Q: The target is a CDI immunity protein domain-containing protein from Gammaproteobacteria.

Target sequence: MKIEDLAFIASKSNNMERDITEYCEQYLCTPPECLNQLTLHVAENYHTGKYSYEFSDEVVNLVFGHMTDDFILDHTVGNTLPEPAFSIYLAFDSGEYQRRSDADTVCPIKKYTDPEIALILEEYKGT

Starting nanobody sequence: QVQLVESGGGLVQPGGSLRLSCAASGFTLSDYYVNWYRQVPGQGLEWVTSIYTDGSTRYADSVKGRFTVSRDNPKSTVSLQMNSLKPEDTGVYYCMAKDGSNYRNHHWGQGTQVTVSS

A: All the structures and outcomes discussed here are computed predictions, not laboratory measurements.

Q: Numbering each chain sequentially, what does changing the binder's tyrosine 103 to tryptophan do?

A: In CDR3, Tyr103 rests against target Gly65 and His66 and hydrogen-bonds to Asp69 and the Asn14 backbone. The candidate ranks worse than the start. Tryptophan reaches target Asn15 but makes neither hydrogen bond, which may explain the loss.

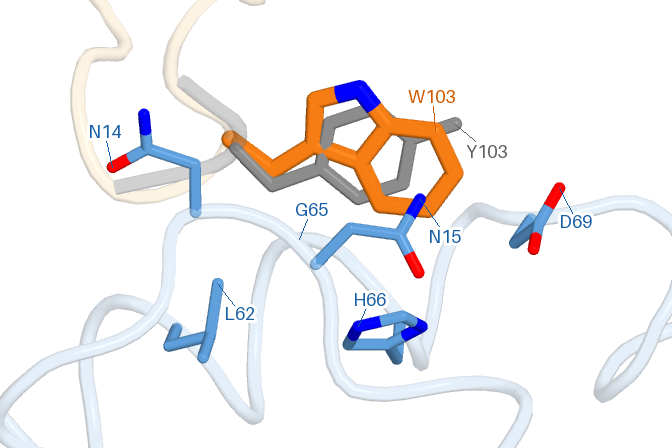
Tyrosine 103 to tryptophan, old side chain gray and new orange, with target residues including Asn14, His66 and Asp69 in blue. Dashes in these pictures mark polar contacts in a single prediction; the text counts only contacts that most of the models share.

Q: What about arginine 58 to phenylalanine with serine 101 to glycine?

A: Arg58 in CDR2 forms salt bridges with target Asp70 and Asp74, while Ser101 in CDR3 grazes target Asn14. The pair is expected to reduce affinity. Both new residues make only marginal contact, and binder Tyr52 and Tyr103 lose their hydrogen bonds to aspartates. Removing a positive charge from this acidic patch is the likely cause, though neither substitution is isolated.

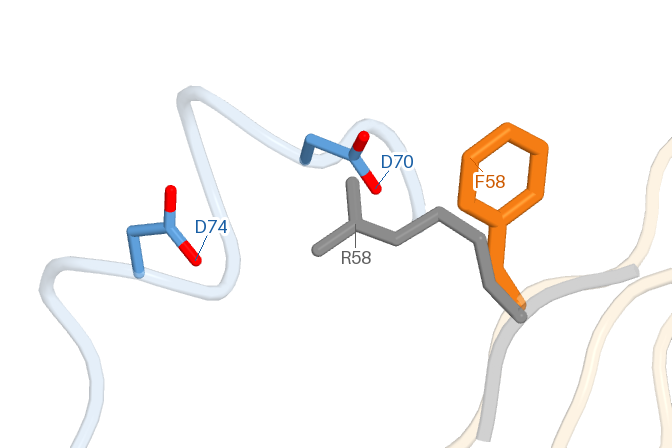
Arginine 58 to phenylalanine, beside target Asp70 and Asp74.

Q: And tyrosine 52 to arginine together with tyrosine 103 to tryptophan?

A: Tyr52 in CDR2 hydrogen-bonds to target Asp70, and Tyr103 to target Asp69 and Asn14. This candidate ranks better and becomes the running best. Arg52 bridges both aspartates, although binder Lys98 loses its bridge to Asp69. Trp103 lies against target Asn15, Gly65, His66 and Thr68. Since the tryptophan alone ranks worse, the gain probably comes from arginine's charge pairing.

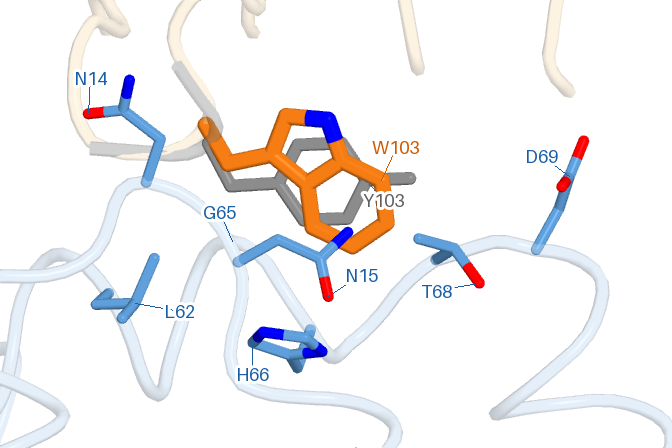
Tyrosine 103 to tryptophan, among target Asn15, Gly65, His66 and Thr68.

Q: How does arginine 52 to tyrosine fare with tryptophan 103 to threonine?

A: These replace the double salt bridge and the broad ring contact just described. The predicted loss is large. Tyr52 only brushes target Asp70, and Thr103 meets only target Gly65. New polar contacts elsewhere apparently cannot make up for the missing charge and surface.

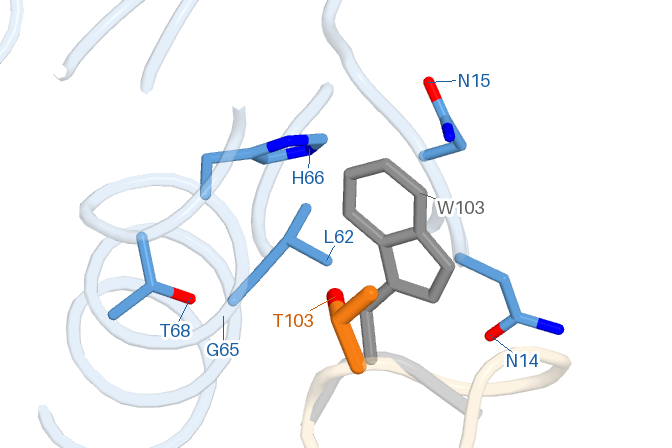
Tryptophan 103 to threonine, near target Asn15, Gly65 and His66.

Q: What happens on changing histidine 106 to phenylalanine?

A: His106 in CDR3 sits against target Asn61, Phe64 and Tyr89, hydrogen-bonding to the last. The candidate is predicted to bind more weakly. Phenylalanine keeps those neighbours but cannot form the bond, suggesting that the ring's polarity matters.

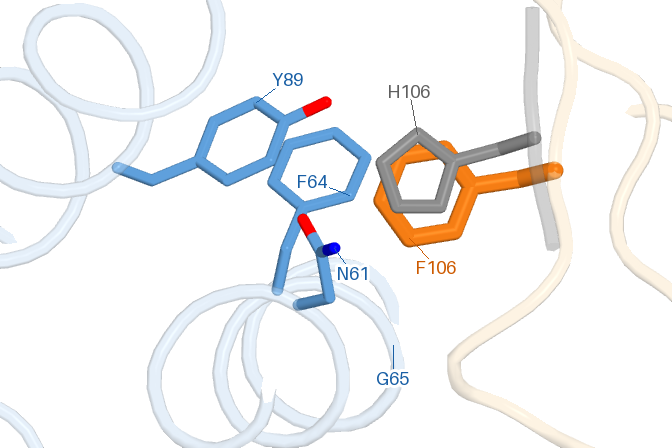
Histidine 106 to phenylalanine, with target Asn61, Phe64 and Tyr89.

Q: And lysine 98 to arginine?

A: Lys98 in CDR3 touches target Gly65 and hydrogen-bonds to its backbone. The substitution is expected to enhance affinity and joins the running best. Arginine makes the same contacts, while binder Arg104 loses a bond to the target's Glu58 backbone, so the contacts do not explain the gain.

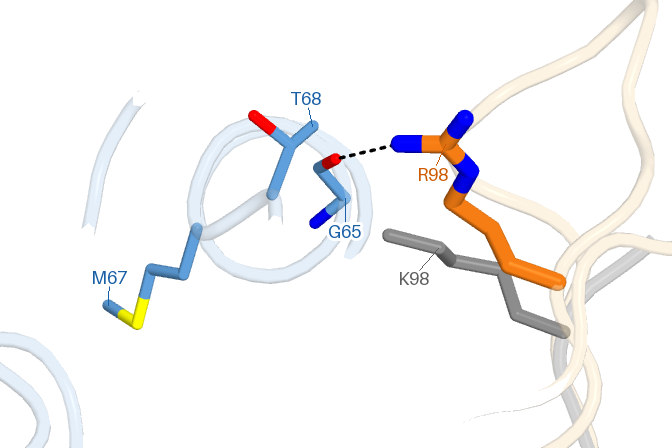
Lysine 98 to arginine, beside target Gly65, Met67 and Thr68.

Q: What comes of combining serine 50 to glycine, serine 101 to glutamate and arginine 104 to histidine?

A: Ser50 in CDR2 touches target Asp69, and Ser101 grazes target Asn14. Arg104 in CDR3 bonds to the target's Ala10 and Ser13 backbones and pairs with its Glu58. The result is a predicted gain, and all three carry forward.

Gly50 has no stable contact, Glu101 stays peripheral, and His104 keeps the Ala10 bond while resting against target Glu58 and Leu62. Binder Asn35 and Arg98 gain hydrogen bonds to the target's Asp69 backbone and Thr68, respectively. Smaller residues at 50 and 104 may let the surfaces settle together, but no single substitution can take the credit.

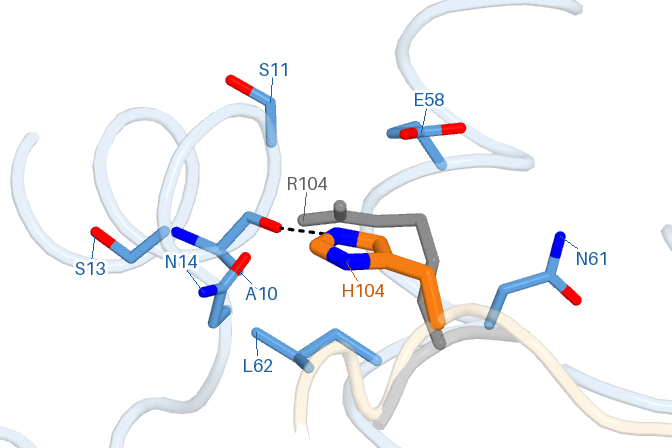
Arginine 104 to histidine, among target Ala10, Ser13, Glu58 and Leu62.

Q: How about tyrosine 59 to threonine with glutamate 101 to proline?

A: Tyr59 in CDR2 skims target Leu73, as Glu101 does target Asn14. The candidate ranks far worse than the running best. Neither replacement holds a contact, and binder Asn35 and Tyr37 lose their hydrogen bonds to the target backbone. Proline may distort CDR3 and shift the fit.

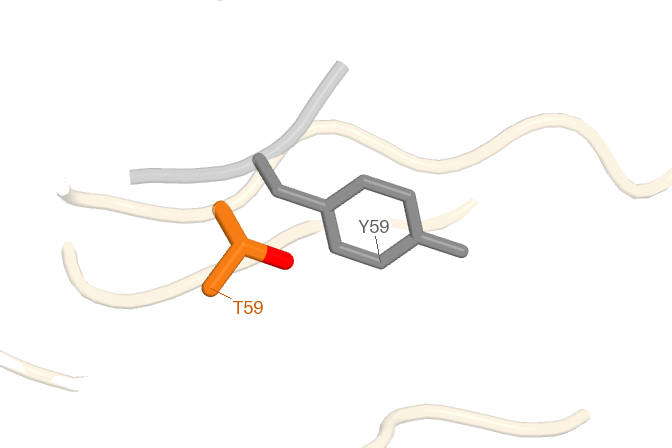
Tyrosine 59 to threonine, with no target residue near enough to draw.

Q: And methionine 96 to leucine plus asparagine 102 to glycine?

A: Both lie in CDR3, where Met96 leans on target Phe64 and Asn102 brushes target Asn14. Binding is predicted to be much weaker. The local contacts persist, but binder Asn35 and Tyr37 lose their bonds to the target backbone as new contacts gather around target Thr68. Leucine's branching or glycine's flexibility could be rearranging the interface.

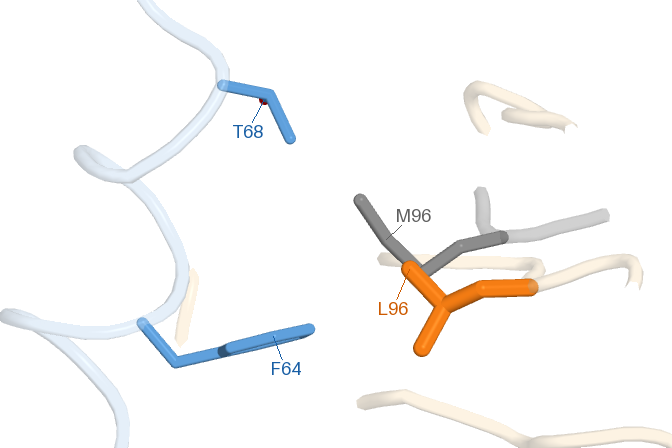
Methionine 96 to leucine, beside target Phe64 and Thr68.

Q: What about tyrosine 59 to aspartate with histidine 104 to phenylalanine?

A: Tyr59 hardly reaches target Leu73, while His104 bonds to target Ala10 and touches Glu58 and Leu62. Predicted affinity is about the same, so the running best stays. Asp59 remains marginal, and Phe104 lies against target Asn14, Asn61 and Leu62, perhaps trading the hydrogen bond for packing.

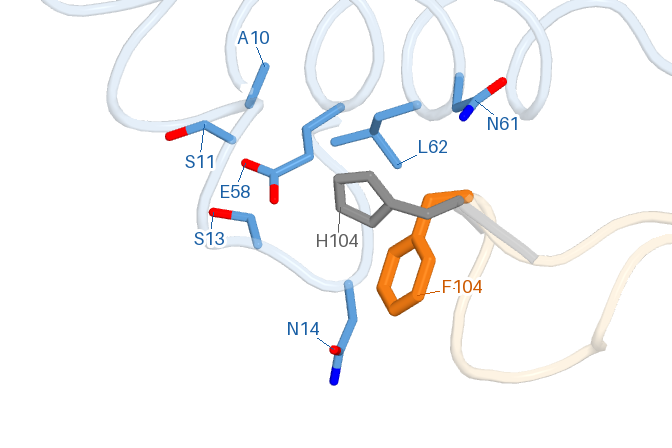
Histidine 104 to phenylalanine, among target Ala10, Asn14, Asn61 and Leu62.

Q: What do arginine 98 to tyrosine and histidine 104 to tryptophan do together?

A: Arg98 hydrogen-bonds to target Gly65 and Thr68, and His104 to target Ala10. This pair is expected to reduce affinity sharply. Tyr98 finds no lasting contact, Trp104 meets only target Asn61, and binder Asn35 and Tyr37 lose their hydrogen bonds. The bulky rings may not fit the original pose.

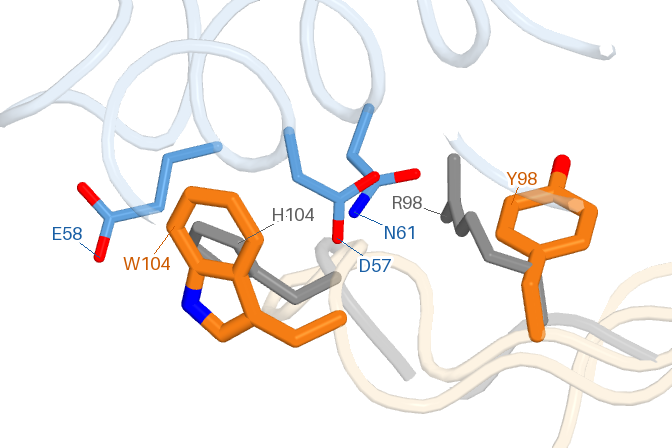
Histidine 104 to tryptophan and arginine 98 to tyrosine, with the old binder overlaid on the new pose, near target Asp57, Glu58 and Asn61.

Q: And asparagine 102 to tyrosine with tryptophan 103 to histidine?

A: Asn102 grazes target Asn14, while Trp103 bonds to that residue's backbone and covers target Asn15, Glu17, Gly65 and His66. The outcome is a predicted loss. Tyr102 now rests on target Asn14 and His103 bonds to target His66, but position 103 no longer reaches Asn15 or Glu17. The smaller ring may be responsible, along with hydrogen bonds lost at binder Asn35, Tyr37 and Leu45.

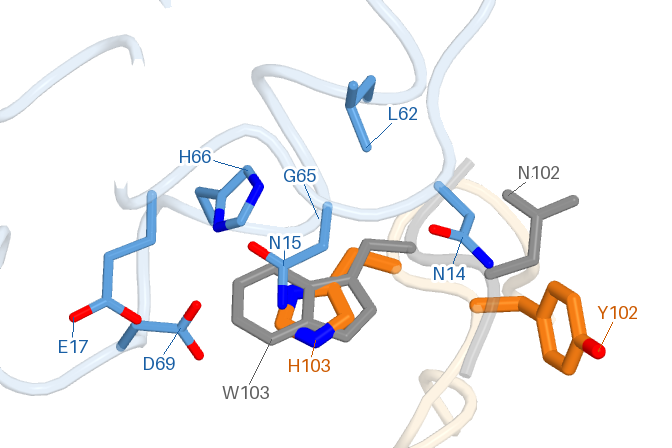
Tryptophan 103 to histidine and asparagine 102 to tyrosine, with target Asn14, Asn15, Glu17 and His66.

Q: How does tyrosine 33 to arginine fare?

A: Tyr33 in CDR1 makes glancing contact with target Asp69. The candidate ranks about level with the running best and is not kept. Arg33 forms a salt bridge with Asp69 and bonds to target Thr68, but binder Arg98 loses its own Thr68 bond, so the changes may cancel.

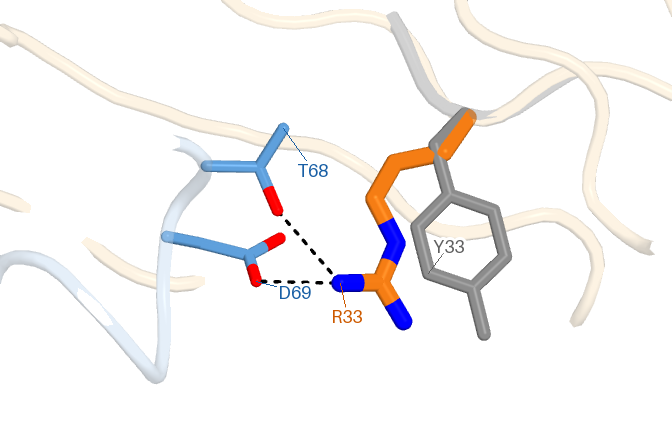
Tyrosine 33 to arginine, beside target Thr68 and Asp69.

Q: What about tyrosine 59 to phenylalanine, arginine 98 to tyrosine and histidine 104 to asparagine?

A: Tyr59 skims target Leu73, Arg98 bonds to target Gly65 and Thr68, and His104 to target Ala10. A large predicted loss follows. Those bonds vanish and Phe59 holds no contact, leaving Tyr98 against target Thr68 and Asn104 against target Leu62. Both candidates carrying Tyr98 rank far worse, which casts suspicion on it without isolating it.

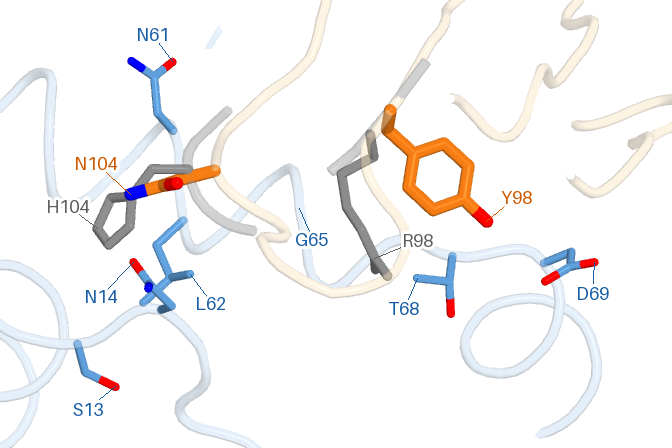
Histidine 104 to asparagine and arginine 98 to tyrosine, near target Leu62, Gly65 and Thr68.

Q: And arginine 52 to lysine?

A: Arg52 pairs with target Asp69 and Asp70. Expected affinity is essentially unchanged, and arginine stays. Lysine keeps both salt bridges, suggesting that positive charge matters more here than exact shape.

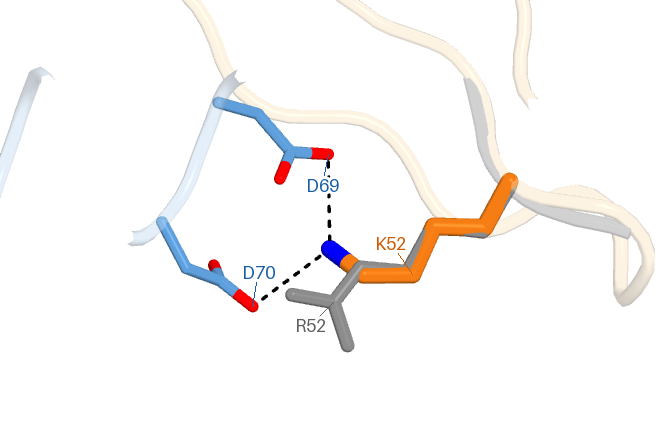
Arginine 52 to lysine, with target Asp69 and Asp70.

Q: What does tyrosine 59 to leucine do?

A: Tyr59 just reaches target Leu73. The candidate ranks about the same, leaving the running best in place. Leucine makes equally faint contact, consistent with a position at the edge of the interface.

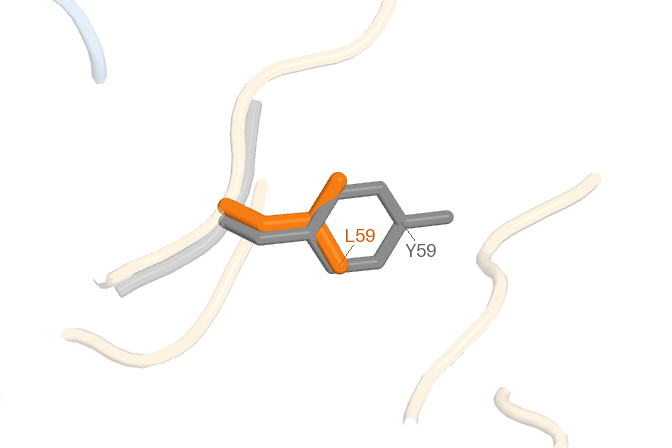
Tyrosine 59 to leucine, with no target residue close enough to show.

Q: Which design is best overall?

A: It carries serine 50 to glycine, tyrosine 52 to arginine, lysine 98 to arginine, serine 101 to glutamate, tyrosine 103 to tryptophan and arginine 104 to histidine. It ranks far better than the start, with a confidently predicted interface.

Its sequence is: QVQLVESGGGLVQPGGSLRLSCAASGFTLSDYYVNWYRQVPGQGLEWVTGIRTDGSTRYADSVKGRFTVSRDNPKSTVSLQMNSLKPEDTGVYYCMARDGENWHNHHWGQGTQVTVSS

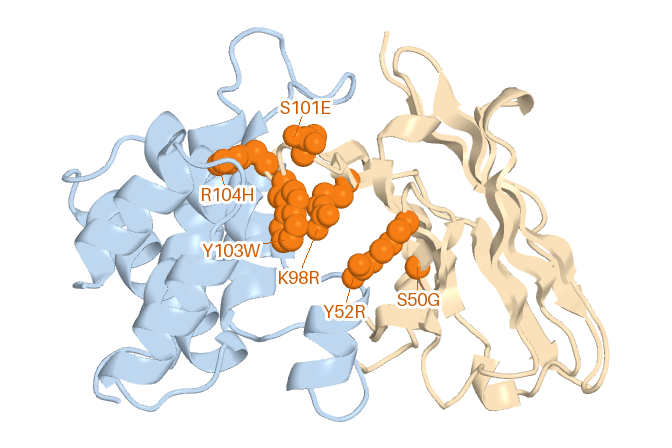
The final complex, with the target pale blue, the binder pale orange and side chains that differ from the start as orange spheres.

Q: What does this target want from a binder?

A: The predictions favor positive charge facing target Asp69 and Asp70: arginine or lysine at binder position 52 and arginine at 58, with no clear benefit from another at 33. In CDR3, they favor arginine at 98 by target Gly65 and Thr68, and histidine at 106 to bond with target Tyr89. Tryptophan suits 103 in the company of Arg52, though not alone, and a modest ring such as histidine or phenylalanine fits 104.

Binder Tyr37, Leu45, Trp47, Met96 and Trp108 cover the target's hydrophobic Phe64, Leu73, Leu81 and Phe86. The predictions disfavor combinations that bring tyrosine to 98, proline to 101, smaller residues to 103, or leucine to 96 with glycine at 102. Most of these also break the hydrogen bonds from binder Asn35 and Tyr37 to the target backbone, so those appear worth preserving.